The target, a response regulator from Vannielia litorea: MTTVLILEDDLEFANLLKMGLESRGHEAEIVRSSHLAIERLEQGGIGMVLADIYIKEGGAPVPDGGLRLTGMITKARLSVRPPDWAKVPVVVITGALPRPGQSEILSVASSLGADGVLAKPFTPDDLHMEMLRLLPEID

The starting design, a 64-residue minibinder: NEEEELIALLKSMSEAVLEIKDVSKEKYKKLKTKFKDVMKANKDDFSKYLSKEELEEYYNEVIQ

Computed backbone of the complex, before any changes:
């Protein structure tokens, strides 16, 4: 039983993932910006973060997505007194493969502190398998 | 829009890397190298939409 915080602007896809998590006895909460994600993390009770690198606001791409969120979490994680919310696993969602430079972008995400990567398109089952890898006690 | 997507990606990456500078010089050094790799791998796409001065601004903020 884990509450997953999902940073995703595609609400149809995010709700599909939420339903999949709920069918397996988990919970999910959806936010649409990295700053809202941090606000929610600070309230406690989140066990994992799933964050899309590519976020749109009003139909336009914004820099307030999963790489920004990963950096903010890692900054808190590396602080003198890291809060508990900064210690949860972070999985980034990236666009469909292949594209030029994507491996380099994923290398940045990993070095920023991302613990896993899911490339679109993926299913709720794919998310579940990644959760089992990162949170072995939930099995 | 590909141009807007690339600009947003570049900004998000540079901002995230710069946040690490204050908390880990070791991790920041590795991230600068990886940011440089992203710039090289996407050179044609970035140059298509960004001026040389704009690219140098992002590069200098992160690399220096």
């Amino acid at each position: 039983m884990t509450t997953v915080l999902i940073l995703e602007d595609d609400l149809e896809f995010a709700n599909l993932l939420k339903m999949g998590l709920e069918s397996r006895g988990h919970e999910a909460e959806i936010v649409r910006s990295s700053h809202l994600a941090i606000e929610r993390l600070e309230q406690g009770g989140i066990g994992m973060v799933l964050a899309d690198i590519y976020i749109k606001e009003g139909g336009a791409p914004v820099p307030d997505g999963g790489l920004r969120l990963t950096g903010m979490i890692t900054k808190a994680r590396l602080s003198v007194r890291p809060p508990d919310w900064a210690k949860v696993p972070v999985v980034v969602i990236t666009g469909a493969l292949p594209r030029p430079g994507q491996s380099e972008i994923l290398s940045v995400a990993s070095s920023l502190g991302a613990d896993g990567v899911l490339a679109k398109p993926f299913t709720p089952d794919d998310l579940h398998m990644e959760m089992l890898r990162l949170l072995p006690e939930i099995d | 829009n590909e141009e807007e997507e690339l600009i947003a990606l570049l900004k998000s990456m540079s901002e995230a890397v710069l946040e690490i500078k204050d908390v880990s010089k070791e991790k920041y050094k590795k991230l600068k190298t990886k940011f440089k790799d992203v710039m090289k791998a996407n050179k044609d796409d970035f140059s298509k939409y960004l001026s040389k001065e704009e690219l140098e601004e992002y590069y200098n903020e992160v690399i220096q």

The site spans two target helices, one carrying Leu67 to Leu78 and the other Glu104 to Leu112, plus loops around Tyr54, Pro63 and Arg99. The binder's first helix runs from target Pro61 past Arg68 to Thr74, a connecting loop covers target Leu78, and its second helix returns past target Ser111 to Glu104. All structures and binding outcomes here come from computation, not measurement.

The first step combines S12I in the first helix with K34S and F35W in the second, and the modelled interaction gets much weaker. Ile12 reaches beyond target Pro63 to Tyr54 and Leu67, but Ser34 lacks the lysine's hydrogen bond to target Ser107, and Trp35 finds no lasting partner. The starting design remains the current lead.

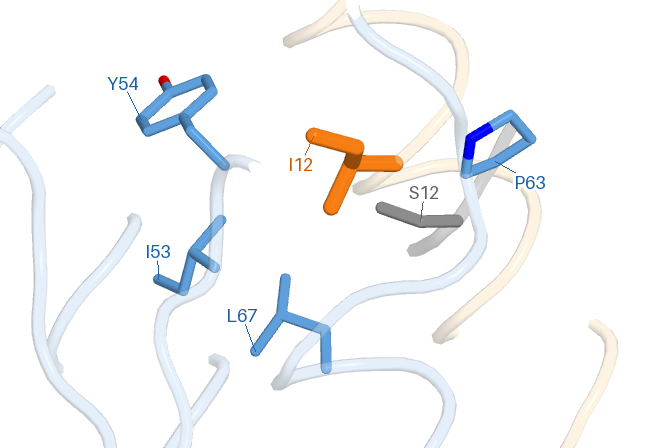
S12I beside target Tyr54, Pro63 and Leu67, with the old side chain gray, the new one orange and target residues blue. These views use one predicted model apiece and draw its polar contacts as dashes; the description keeps to bonds found in a majority of the models.

With A16G and K27R, one in each helix, predicted affinity decreases sharply. In the current lead, Ala16 rests on target Leu112, while Lys27 lies along target Thr74 and Leu78 and hydrogen-bonds to the backbone of Ser111. The variant cannot be placed reliably, so the cause is unclear.

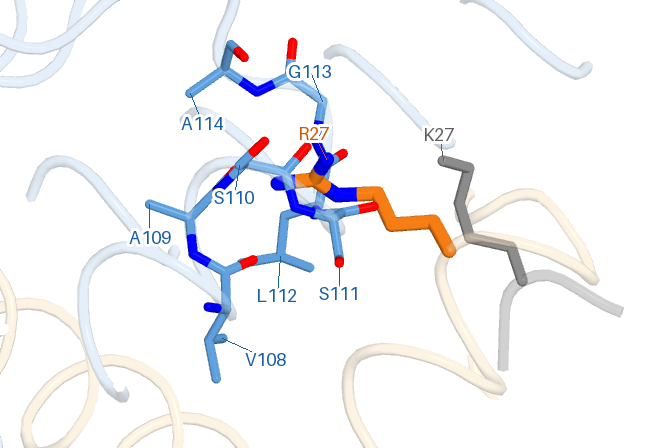
K27R overlaid on the earlier design's pose, near target Ser111 and Leu112.

I20V, V23A and F35I leave predicted affinity about the same. Val20 keeps target Thr74 and adds Gly71, while Ala23 in the loop keeps target Leu78 but loses Lys75. Residue 35 only grazes target Val108 either way. Smaller nonpolar side chains seem tolerated here, but they are not carried forward.

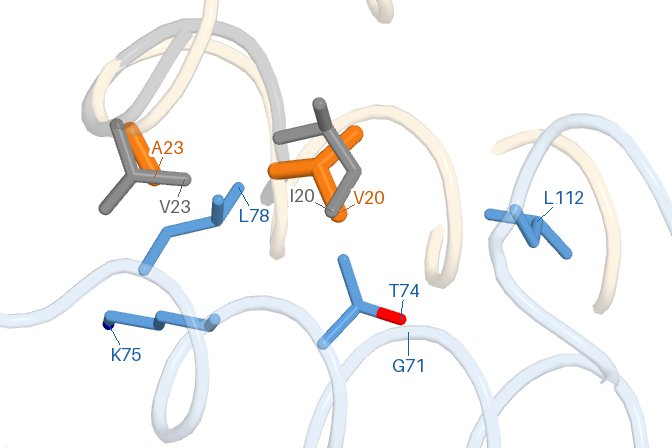
I20V and V23A near target Gly71, Thr74, Lys75 and Leu78.

L9V, A16G and D37K are strongly disfavored by the calculation. The first two shorten first-helix side chains that meet target Ile105 and Leu112, while Asp37 is peripheral. Lost nonpolar packing may be responsible, though there is no dependable model of this complex to confirm it.

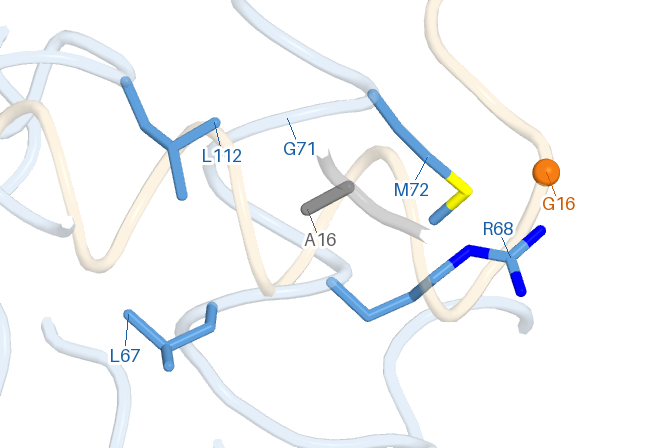
A16G overlaid on the earlier design's pose, among target Leu67, Arg68, Gly71 and Leu112.

The variant with L6E, A16G and E19A, all in the first helix, is predicted to bind more tightly and becomes the current lead. Glu6 forms a salt bridge with target Arg99, which leucine only brushes. Ala19 settles against target Lys75, where glutamate makes little contact, and binder Leu9 gains target Ile53, Tyr54 and Leu67. Gly16 itself hardly meets the target. Since it also appears in two much weaker variants, its effect probably depends on the accompanying mutations.

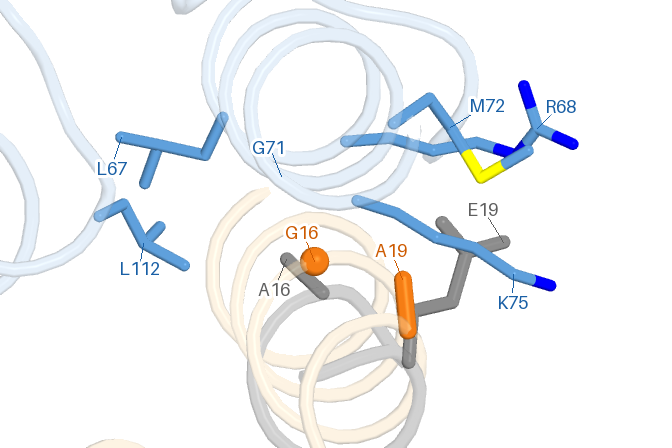
E19A and A16G facing target Arg68, Gly71, Lys75 and Leu112.

K11Y in the first helix and V23Y in the loop make the modelled interaction far weaker. Lys11 lies on target Pro63, and Val23 on target Lys75 and Leu78. An aromatic ring may be too bulky at either spot, but the variant's placement is too uncertain to tell.

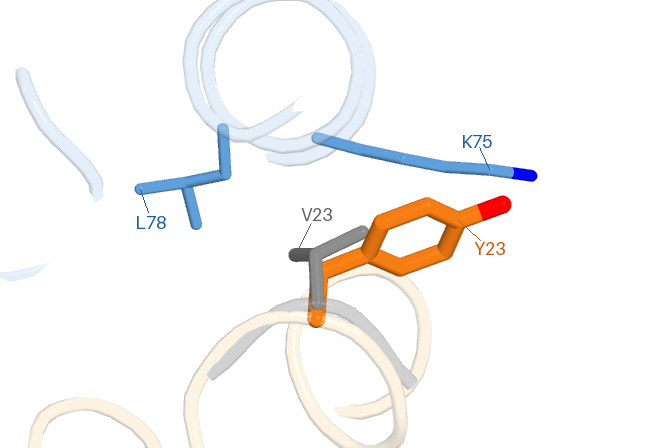
V23Y beside target Lys75 and Leu78.

Pairing E6L with A41V makes no appreciable difference to predicted affinity, and neither is kept. Val41 sits on target Glu104 just as alanine does. Leu6 gives up the salt bridge to target Arg99, which suggests that this bridge alone does not explain the earlier gain.

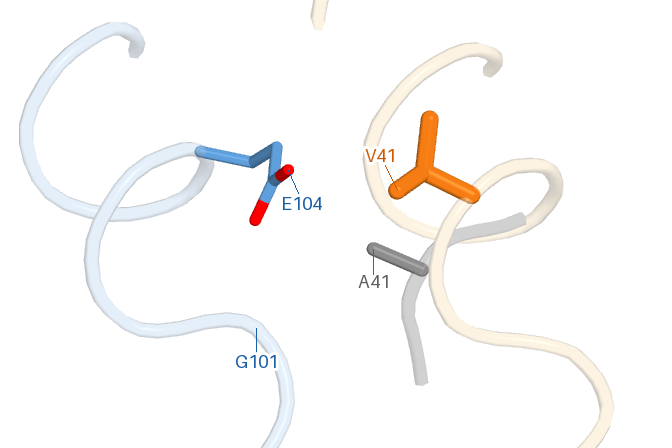
A41V near target Gly101 and Glu104.

Next come S24D in the loop and N42L in the second helix. Predicted affinity increases, and both join the current lead. Before and after, residue 24 only skims target Leu78, and residue 42 target Pro100 and Gly101. Leucine may suit the nonpolar proline ring better than asparagine, but the contacts do not account for the gain.

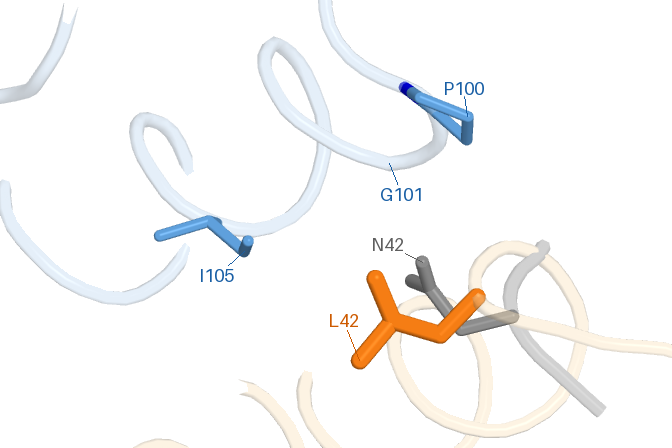
N42L near target Pro100, Gly101 and Ile105.

A design carrying S12P, A19L and K27M is expected to be a weaker binder. In the current lead, Ser12 hydrogen-bonds to the target backbone at Pro63 and Arg68, and Lys27 does so at target Ser111. Proline and methionine lose these bonds, and proline may also strain the helix. Leu19 spreads over target Gly71, Met72 and Lys75, and Met27 meets target Thr74 and Leu112, apparently without making up the loss.

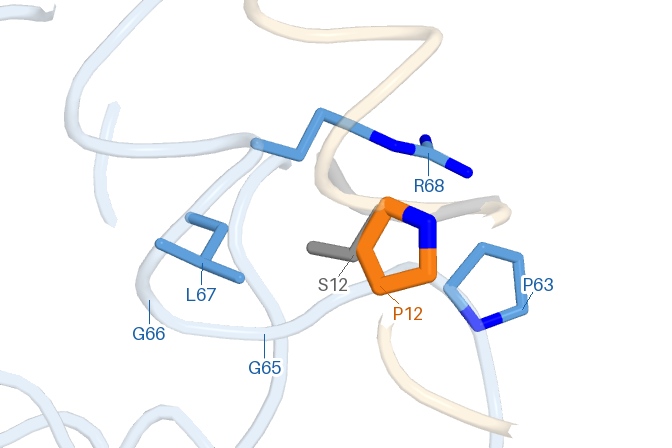
S12P beside target Pro63, Leu67 and Arg68.

The calculation heavily disfavors S12N, K27S and V38H. These mutations change the same two backbone-binding side chains and put a larger, more polar histidine where Val38 meets target Glu104 and Ile105. No trustworthy arrangement emerges, and any of the three could contribute.

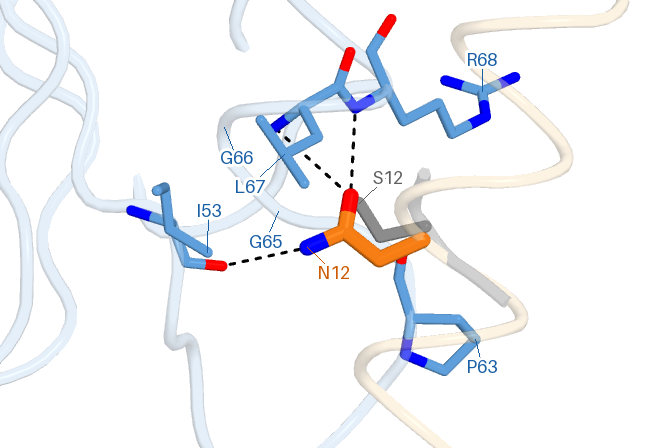
S12N near target Pro63, Gly65 and Arg68.

With S14V, K27R and D45H, the modelled interaction gets stronger, making this the current lead. Arg27 keeps the bond to the backbone of target Ser111 and also lies against Thr74, as suits a long side chain with a hydrogen-bonding tip. Further along the second helix, His45 reaches target Pro100, where aspartate has no stable contact. Residue 14 stays off the interface. The added packing plausibly helps, though no mutation is isolated and K27R also appears in a much weaker variant.

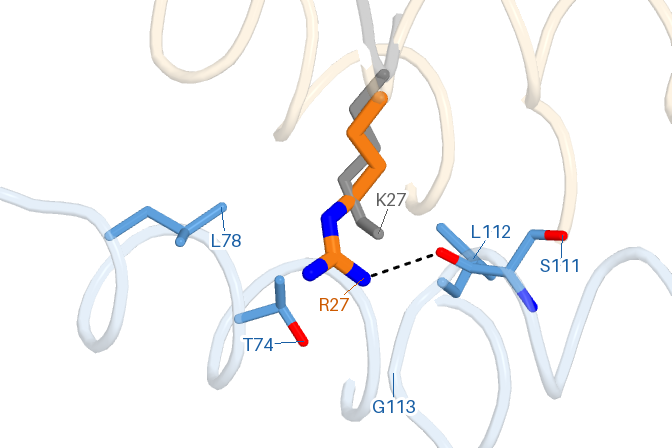
K27R among target Thr74, Leu78 and Ser111.

After A8Y, K34T and D37N, the design is predicted to bind much more weakly. Tyr8 adds hydrogen bonds to the target backbone at Ile53, Val62 and Gly65, but one helical turn away, binder Ser12 loses its hold on target Pro63 and Arg68. Thr34 bonds to target Ser111 instead of Ser107, and Asn37 has no lasting contact. The ring may displace the first helix, or the loss of Lys34 may matter; new hydrogen bonds alone do not ensure a gain.

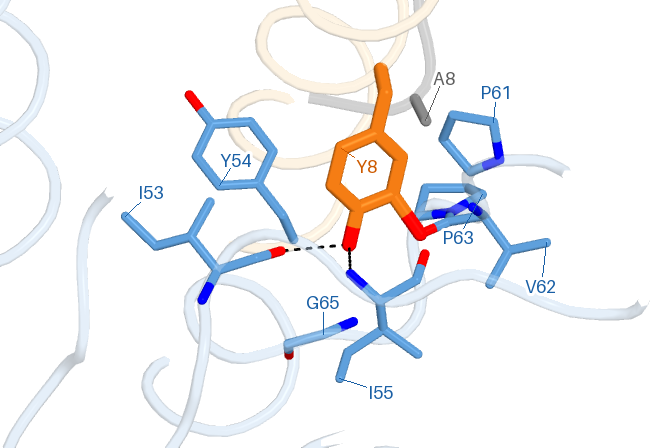
A8Y beside target Ile53, Tyr54, Val62 and Gly65.

Predicted affinity decreases with G16S and L42Q. Ser16 bonds to the target backbone at Leu67 and Arg68, and Gln42 trades leucine's packing on target Pro100 and Gly101 for hydrogen bonds to Arg99 and the Pro100 backbone. Meanwhile, binder Leu9 loses target Tyr54 and Ser12 loses its backbone bonds. The new polar groups may not repay the cost of shedding water.

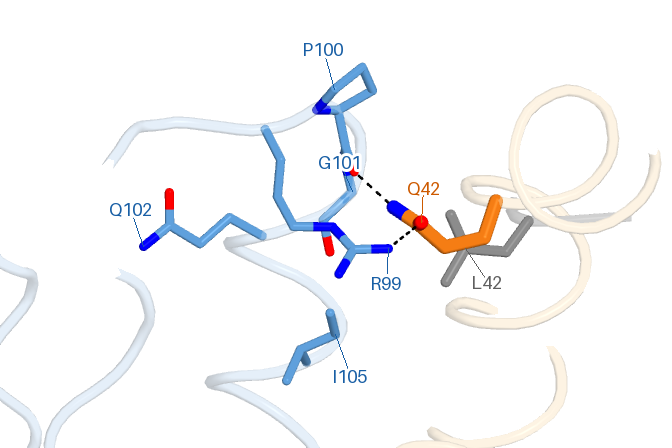
L42Q near target Arg99, Pro100 and Gly101.

D37K and A41V, both in the second helix, are neither favored nor disfavored by the calculation, so the current lead stands. Both new side chains lie against target Glu104. Lys37 makes fuller contact than aspartate but forms no salt bridge, despite the complementary charge.

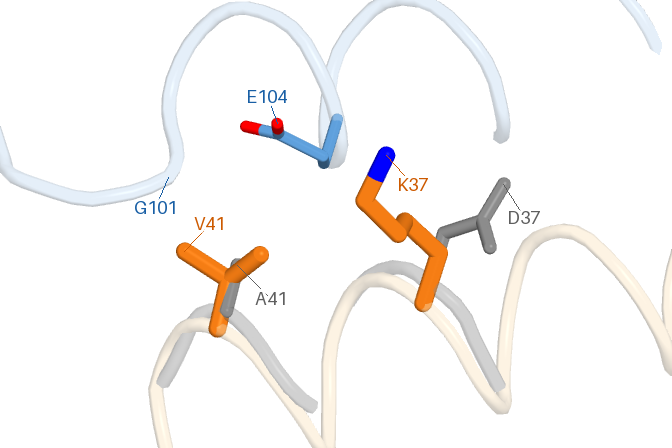
A41V and D37K beside target Gly101 and Glu104.

E15D with L31N is expected to give a far weaker binder. Asp15 preserves the salt bridge to target Arg68. Asn31, in the second helix, hydrogen-bonds to target Ser111 but loses leucine's contact with Leu112, and binder Arg27 loses its backbone bond. Placing a polar amide at a nonpolar contact seems the likelier cause, although the shorter acid could contribute.

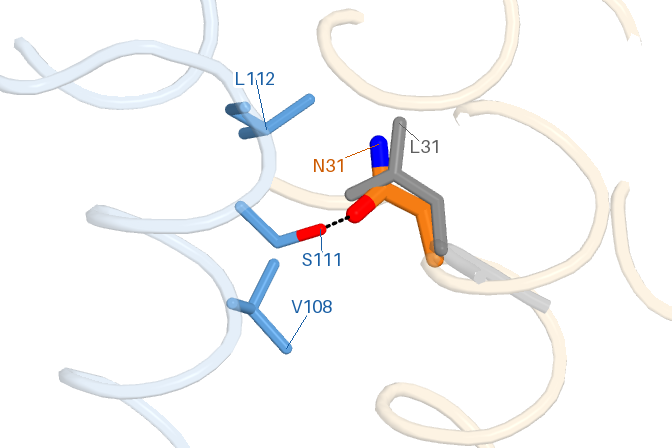
L31N facing target Val108, Ser111 and Leu112.

Introducing A8R, R27Y and L31R weakens the modelled interaction greatly. Long, charged side chains replace Ala8 at target Pro61 and Val62 and Leu31 at target Leu112, while a ring replaces the arginine that bonds to target Ser111. A mismatch in size and polarity is plausible, but the new contacts cannot be established.

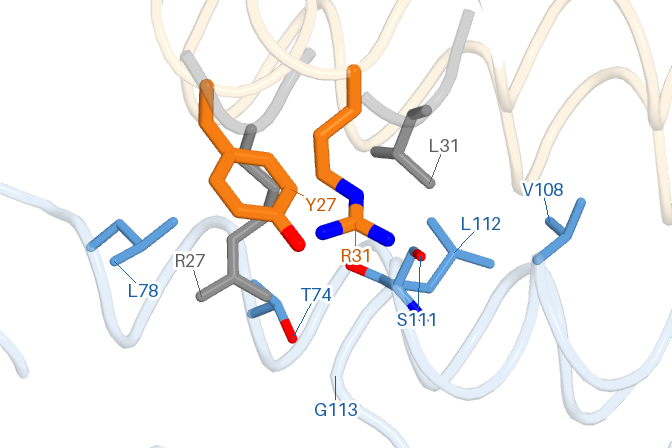
R27Y and L31R overlaid on the earlier design's pose, near target Thr74, Ser111 and Leu112.

The first-helix mutations E6A, L9I and A19F leave predicted binding essentially unchanged and are not adopted. Ile9 adds target Ile53 and Leu67, and Phe19 adds target Arg68 and Met72. Ala6 cannot pair with target Arg99, but binder Glu5 takes over the salt bridge, which may cushion the loss.

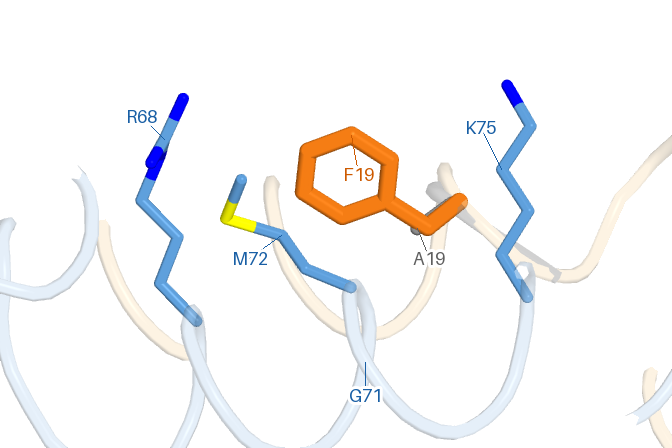
A19F against target Arg68, Gly71, Met72 and Lys75.

With E5Q and M13I, the design is predicted to bind about as tightly as the current lead, which stays. Gln5 adds target Tyr54 to Pro61, while Ile13 only grazes target Leu67, Ile105 and Val108, the patch that methionine covers. Binder Ser12 also loses its backbone bonds, so they appear dispensable in at least this setting. The contacts do not show why these losses cost so little.

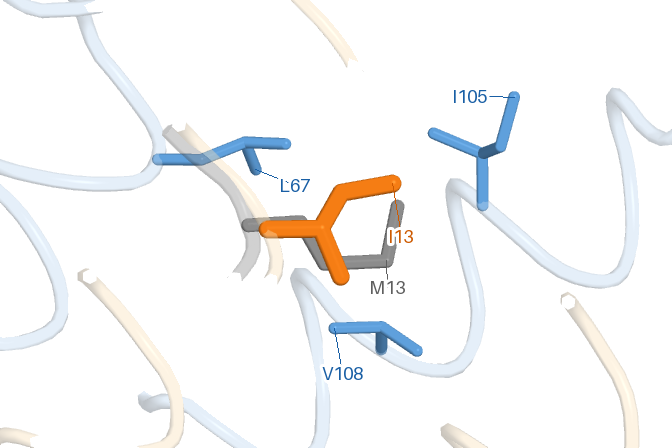
M13I facing target Leu67, Ile105 and Val108.

E5T, M13K and R27S bring a large drop in predicted affinity. Glu5 normally rests on target Pro61, Lys13 would bring a charge to the nonpolar patch under Met13, and Ser27 is probably too short to reach target Ser111. These remain inferences, since the variant has no reliable placement.

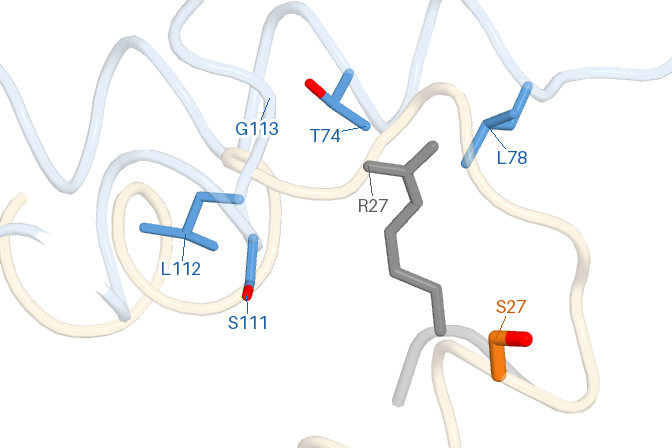
R27S overlaid on the earlier design's pose, near target Thr74, Leu78 and Ser111.

The best design overall carries L6E, S14V, A16G, E19A, S24D, K27R, N42L and D45H, and is predicted to bind far more tightly than the start, with a confidently modelled interface: NEEEEEIALLKSMVEGVLAIKDVDKERYKKLKTKFKDVMKALKDHFSKYLSKEELEEYYNEVIQ

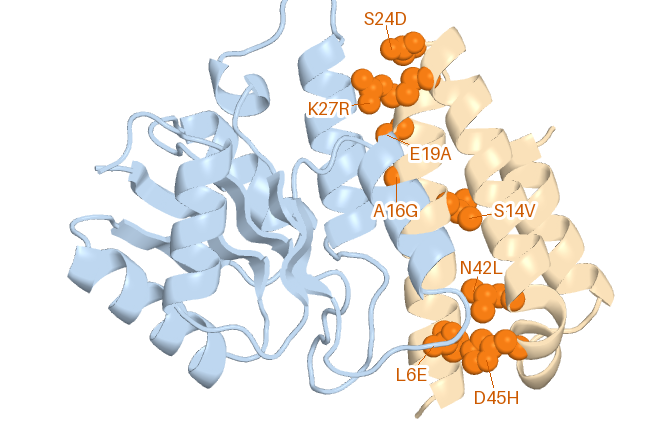
The final complex, with the target pale blue, the binder pale orange and side chains that differ from the start as orange spheres.

The predictions favor a nonpolar center, with binder Met13, Leu31 and Val38 covering target Leu67, Ile105, Val108 and Leu112, and an aliphatic residue at 9 against target Tyr54. They favor small side chains where the first helix passes close to the target: Ala8, Ser12 and, in this background, Gly16. Around these, the favored design has an acid at 15 for target Arg68, long hydrogen-bond donors at 27 and 34 for target Ser111 and Ser107, and Leu42 and His45 against target Pro100. An acid at 5 or 6 can pair with target Arg99, and binder positions 19, 20 and 41 tolerate some nonpolar variation.

The calculation disfavors variants with bulky residues at 8, replacements for Ser12, a charge at 13, polar residues at 31, short side chains at 27 or 34, or tyrosines at both 11 and 23. Because every mutation comes in combination, these preferences are inferred patterns. Across them, preserving the existing close fit is predicted to serve better than adding hydrogen bonds at its expense.